We began with a minibinder of 66 residues, posed against a (d)CMP kinase from the Parcubacteria group, an enzyme of the family that passes phosphate from ATP to CMP.

The target chain, or the part of it we modelled, read: MKKQIITINGFPGSGKSSTADLVAKELNFKRFSSGDFMRQIALDRGISLNELSIKAETEKEVDNDIDNAVKKAGETEKIVIDSRLAFHWIPKSFKVYLDLSPEIAKERISNNLKTNKFRQESEGQANIDEIYKKIISRLESEKKRYWDLYKIDHTNKNNFDLIIDTNKNNLNQVVDIVVKEYKNWINN

The starting binder read: SLFEYMWDILERARPKMTDEEYFEVYEAIDIISESTGGNDSNLSEEEKDFLKDLAESLKDMYGYKV

A model of the two together, with the target as the first chain:
Amino acid sequence: MKKQIITINGFPGSGKSSTADLVAKELNFKRFSSGDFMRQIALDRGISLNELSIKAETEKEVDNDIDNAVKKAGETEKIVIDSRLAFHWIPKSFKVYLDLSPEIAKERISNNLKTNKFRQESEGQANIDEIYKKIISRLESEKKRYWDLYKIDHTNKNNFDLIIDTNKNNLNQVVDIVVKEYKNWINN
Amino acid sequence: SLFEYMWDILERARPKMTDEEYFEVYEAIDIISESTGGNDSNLSEEEKDFLKDLAESLKDMYGYKV
């Protein structure tokens, strides 16, 4: 049975978080991010978010707590979730993937890190390259970890009900498509 | 946390920003935040420096005060 839940994934630089915020506002749905789940777990454990984050690097229990928090959110309705594994833990959700080609994604990530209008000529290209390399390294490590833990490739487009090309569609167009296609999906 | 500080500054600056300026900064923060799971302990020194510089630029450009 279909749930009134939208899960949003996407390649880095695809506007996943912005889309989730705007879709939730359009539908008057509550929005949950990965950070929201982490904050709730830290509160439940009576520890700071920093303490929880350190534990998360070494303790499988934190991954289990995150998974359980996502599953619990999936027991409610009228929510938008932009957590990486929400599509898996809430299979009856409307599952959206925001797509971006690897070439364009690399350009967007590099350009977003070159926010020179808001930074005086302070950072050289070397710093931007270092940040980009670190981001990519984290994504590859995350993909390997999810495969090792769950046998899931969260980047496989076959996981999703709707795939939107974010090079061909701007943010407002993406939001409109998600809302329209969700309404079609939930009513059928 | 540093991410909470960044989001707070951006939110306070929002009324003085164009949509283009806002989304440019939002996406710069989000790319780093997303890759770390919003977690300060996962930040490199280069990323911390970038975020701090961005925060100071927002405060300087939009007259933001505590």

The binder had three helices, and the second and third did most of the work. On helix 2, binder Y26 lay against target S17 and S18, and binder I31 sat among target I109, N112 and I135. On helix 3, binder F50 covered target L113, R119 and I131, while binder L58 and M61 rested on target F118. Binder E47 paired its charge with target R138. Both the structures and the effects on binding in this talk were computed, and nothing here was measured at the bench.

## Position 4

Relative to the current lead, which was still the starting design, E to D at position 4 was predicted to leave the association with the target essentially unaltered. This helix 1 residue sat at the rim, only just reaching target R39 and L49. The shorter aspartate still came near R39 but no longer reached L49. The charge was the same and there was little contact to lose, which probably explains the flat result. The lead stayed as it was.

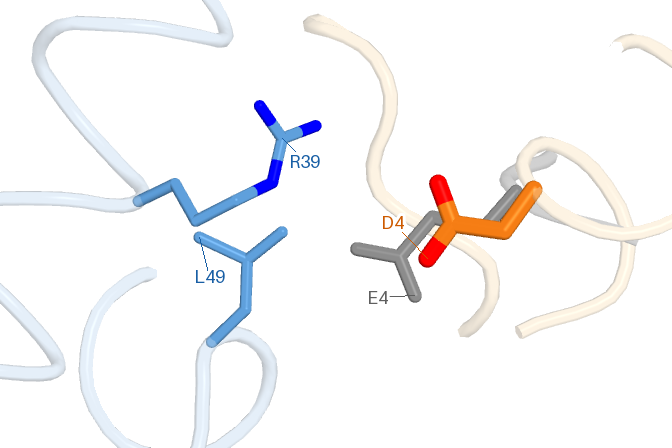
E to D at position 4, with the old side chain in gray, the new one in orange, and target R39 and L49 in blue. These views use one predicted model apiece and draw its polar contacts as dashes; the text goes by what most predictions agree on, which may be fewer bonds.

## Positions 47 and 50

As a result of E to K at position 47 together with F to H at position 50, predicted affinity toward the target was lost, and by a large margin. Both residues are on helix 3. E47 had lain on target I131 and paired with R138, and F50 had covered L113, R119 and I131. The model found no pose for the variant that it could trust, so there were no new contacts to read. Lysine put a positive charge where a negative one had faced R138, a likely part of the trouble, though the two mutations can't be separated. The lead was unchanged.

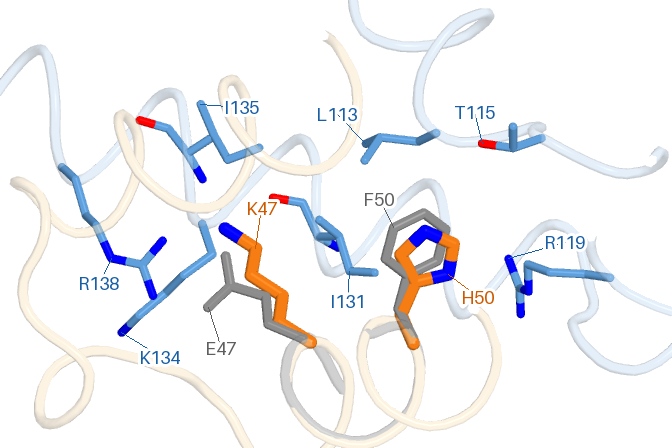
E to K at position 47 and F to H at position 50, laid onto the earlier design's pose, with target L113, T115, R119, I131, K134, I135 and R138.

## Position 35

For S to A at position 35, the model expected binding to rise, and this variant became the current lead. Near the end of helix 2, the serine had touched target I135 and R138 and hydrogen-bonded to R138. Alanine gave up that bond and lay against I131, K134 and I135. A small nonpolar side chain probably suits the two isoleucines. The whole pose also shifted, bringing binder S1 onto target N50 and letting binder E4 hydrogen-bond to the backbone of L49, so the local swap may not be the full story.

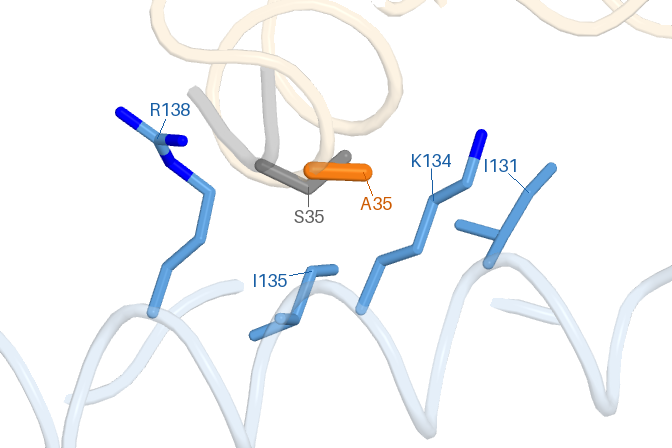
S to A at position 35, with the old binder laid onto the new pose and target I131, K134, I135 and R138 drawn.

## Position 19

Relative to the current lead, D to P at position 19 was predicted to weaken the association with the target severely. The aspartate, at the start of helix 2, had formed a salt bridge with target K25. Proline has no charge to offer and made no lasting contact. Losing that charge pair is the likeliest reason. The pose moved as well, and the contacts of binder S1 and E4 with target N50 and L49 disappeared. We kept the lead we had.

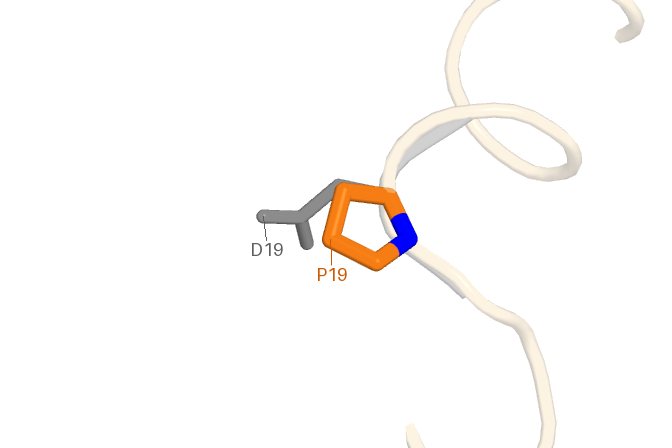
D to P at position 19, with the old binder laid onto the new pose; no target residue is close enough to be drawn.

## Position 34

As a result of E to L at position 34, predicted affinity toward the target was gained, and the variant was carried forward. In the lead, this helix 2 glutamate had paired with target R84. Leucine dropped the salt bridge and settled on target P12 instead. Nonpolar leucine against nonpolar proline is a sensible match, and it apparently outweighed the lost charge pair. Nearby, binder E24 picked up a backbone hydrogen bond to N112, and binder E27 came to rest on the same residue.

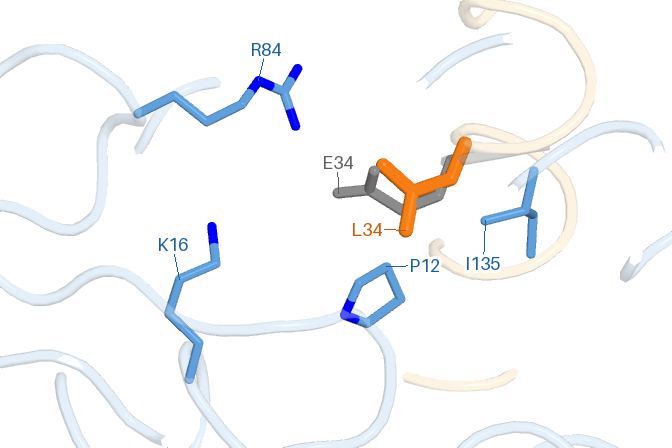
E to L at position 34, with target P12, K16, R84 and I135.

## Positions 24, 50 and 57

For E to Q at position 24, F to Y at position 50 and S to G at position 57, made together, the model expected binding to rise, and this became the current lead. Q24, on helix 2, kept its contact with target N116 and made backbone hydrogen bonds to N112 and N116. Y50 held the phenylalanine's contacts with L113, R119 and A126, and its side chain added a hydrogen bond to the backbone of L113. G57 gave up the serine's hydrogen bond to the backbone of F118. Tyrosine's extra polar group may have helped, but nothing here isolates it.

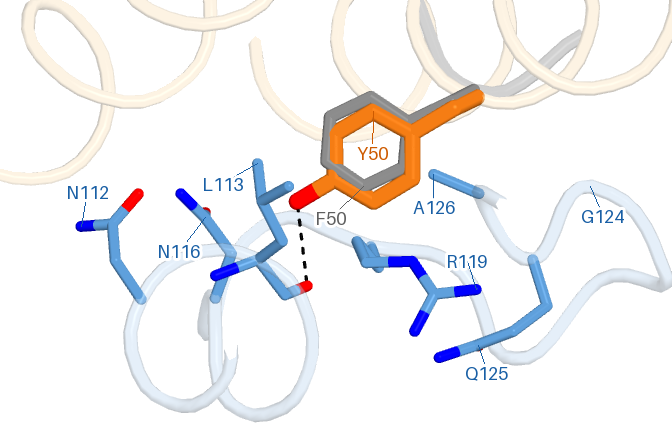
F to Y at position 50, with target N112, L113, N116, R119, G124, Q125 and A126.

## Positions 53 and 58

Relative to the current lead, D to Q at position 53 with L to K at position 58 was predicted to weaken the association with the target drastically. Both are on helix 3. D53 had made a salt bridge with target R119 and hydrogen-bonded to the backbone of Q120, while L58 had rested on F118. The variant's pose was too uncertain to interpret. Glutamine can't replace the charge facing R119, and lysine is a poor stand-in for a nonpolar residue on F118. Either could have contributed. The lead stood.

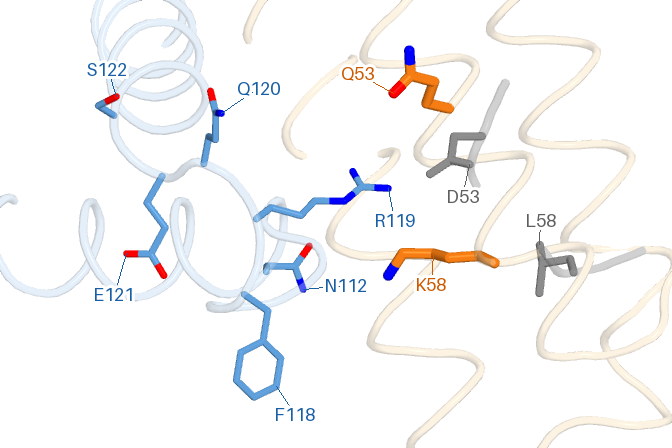
D to Q at position 53 and L to K at position 58, with target N112, F118, R119, Q120, E121 and S122.

## Positions 4 and 50

As a result of E to L at position 4 and Y to H at position 50, predicted affinity toward the target was lost, again heavily. L4 still touched target L49 but could no longer hydrogen-bond to its backbone. H50 kept the tyrosine's packing and gained a hydrogen bond to R119, but lost the one to the backbone of L113. The missing polar contacts may account for some of the drop, with no way to divide it between the two. The lead was retained.

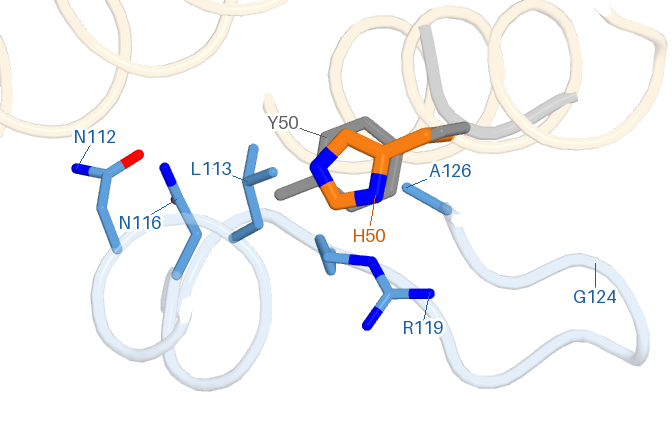
Y to H at position 50, with target N112, L113, N116, R119, G124 and A126.

## Positions 28, 37 and 40

For A to M at position 28, G to S at position 37 and D to T at position 40, the model expected binding to fall a long way. M28, on helix 2, reached target N112, L113 and T115, but the alanine's backbone hydrogen bond to N112 was gone. In the loop after that helix, S37 gained a hydrogen bond to R138, and T40 kept its hold on N50. Meanwhile, binder Q24 lost its contacts with N112 and N116. Bulky methionine may have crowded that area, though three mutations came at once. The lead did not change.

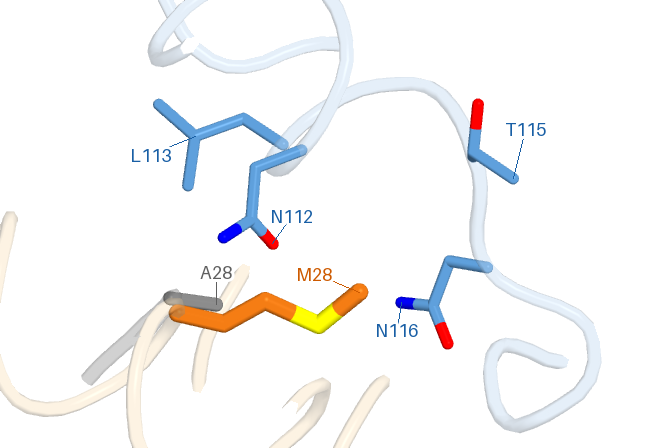
A to M at position 28, with target N112, L113, T115 and N116.

## Positions 26 and 47

Relative to the current lead, Y to S at position 26 with E to Y at position 47 was predicted to weaken the association with the target. Y26 had lain on target S17, and the small serine reached nothing reliably. E47 had paired with K134, despite having E130 close by. Y47 touched A126 and I131 and hydrogen-bonded to the backbone of N127, but could not restore the charge pair. Both losses fit the result, and neither can be singled out. We stayed with the same lead.

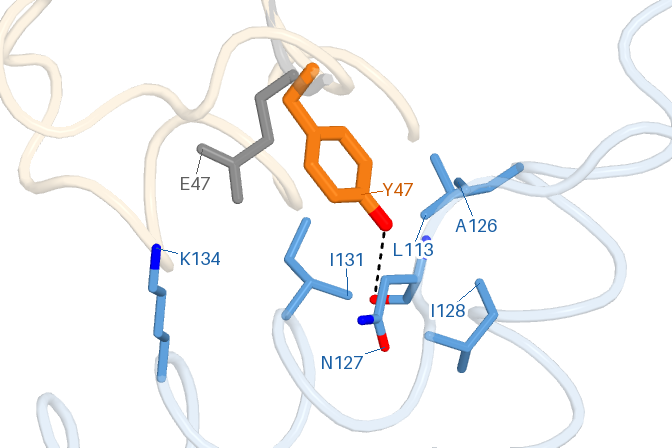
E to Y at position 47, with target L113, A126, N127, I128, I131 and K134.

## Positions 21 and 46

As a result of E to K at position 21 and E to S at position 46, predicted affinity toward the target was gained, and the pair went into the current lead. On helix 2, E21 had formed a salt bridge with target K117 and touched F118; K21 hydrogen-bonded to N116 instead. On helix 3, E46 had sat near E130, like charge against like, and S46 removed that clash. Easing the repulsion is a reasonable guess at the cause, but the two were never tested apart.

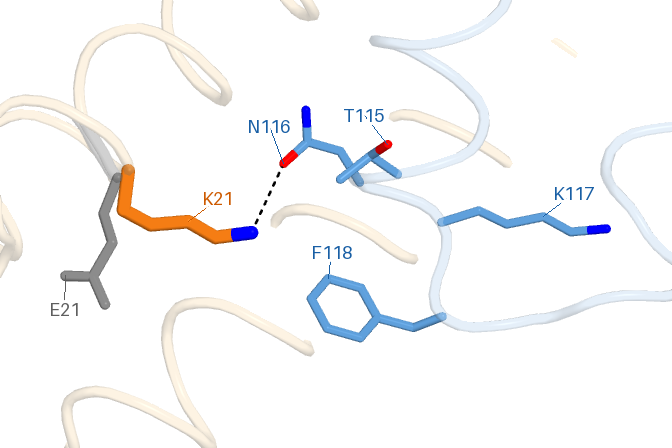
E to K at position 21, with target T115, N116, K117 and F118.

## Positions 35 and 50

For A to S at position 35 with Y to F at position 50, the model expected binding to fall. S35 touched target K134 and I135 and made a backbone hydrogen bond to R138. F50 still covered L113 and reached N116 and A126, but without tyrosine's hydroxyl it lost the hydrogen bond to the backbone of L113. That loss may have mattered, though the serine could share the blame. The lead remained in place.

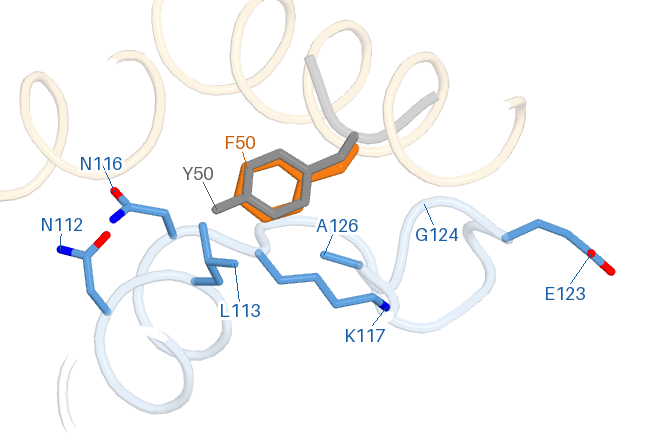
Y to F at position 50, with target N112, L113, N116, K117, E123, G124 and A126.

## Positions 27 and 35

Relative to the current lead, E to Y at position 27 with A to T at position 35 was predicted to weaken the association with the target. Locally, this looked like a richer interface. Y27 spread over target G13, R108, I109 and N112, and T35 touched I131, K134 and I135. At the far end, however, binder S1 came off N50, and E4 lost its hydrogen bonds to the backbones of L49 and N50. The local contacts don't explain the decline. The lead was kept.

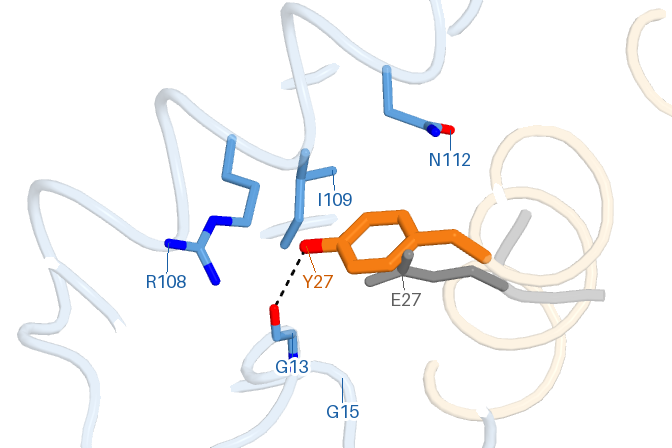
E to Y at position 27, with target G13, G15, R108, I109 and N112.

## Position 47

As a result of E to R at position 47, predicted affinity toward the target was lost by a wide margin. The glutamate had rested on target I131 and paired with K134. With arginine, the model gave no dependable pose. Here the mutation stood alone, and the likely reason is a positive charge brought up against positive K134. The lead was untouched.

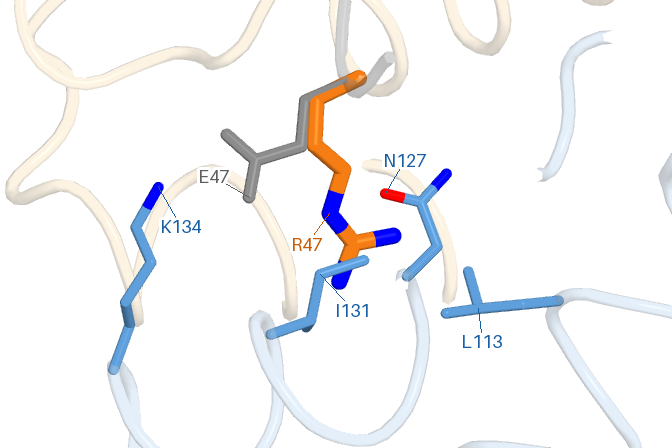
E to R at position 47, laid onto the earlier design's pose, with target L113, N127, I131 and K134.

## Positions 23, 26 and 34

For F to L at position 23, Y to F at position 26 and L to K at position 34, the model expected binding to fall steeply. L23 kept target D21 and L22 but lost S18. F26 still lay on S17. K34 left P12 and made only a backbone hydrogen bond to R138. Trading a nonpolar side chain for a charged one beside proline may have hurt, but the three can't be told apart. The lead survived.

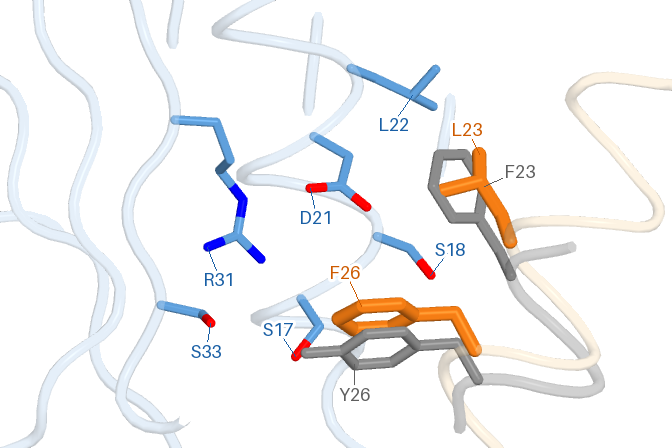
F to L at position 23 and Y to F at position 26, with target S17, S18, D21, L22, R31 and S33.

## Where we ended

The best design overall was the variant with K21 and S46, which also carried Q24, L34, A35, Y50 and G57. Its predicted binding was far better than the starting design's.

The final binder read: SLFEYMWDILERARPKMTDEKYFQVYEAIDIISLATGGNDSNLSESEKDYLKDLAEGLKDMYGYKV

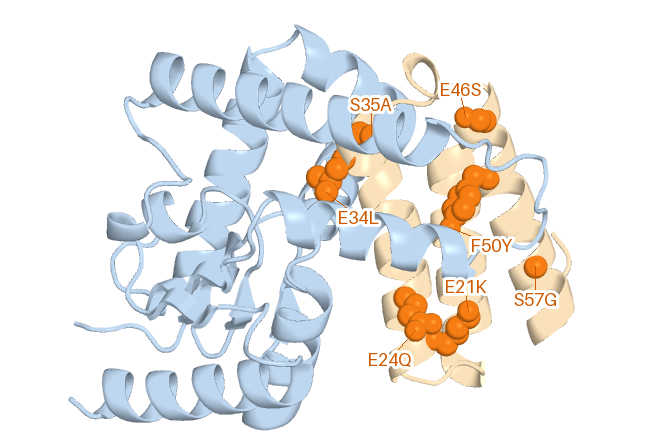
The whole final complex, with the target in pale blue, the binder in pale orange, and the side chains that differ from the start as orange spheres.

## What this target wants

The predictions favor negative charge at three binder positions: D19 facing target K25, E47 facing K134, and D53 facing R119. The evidence is firmest at 19 and 47, where single mutations cost a great deal. A positive charge at 47 is the clearest thing to avoid.

They favor nonpolar side chains at 34, where leucine meets P12, and at 35, where small alanine did better than serine on its own. Threonine at 35 also fared worse, but only alongside another mutation.

At position 50, tyrosine looks best, covering L113 and bonding to its backbone. Histidine and phenylalanine did worse there, always in company. Aromatic F23 and Y26 along S17, S18, D21 and L22 seem worth keeping, as does a small residue at 28 beside N112 and N116, with the same caution. Finally, negative charge near E130 is best avoided unless, like E47, it also has K134 to pair with.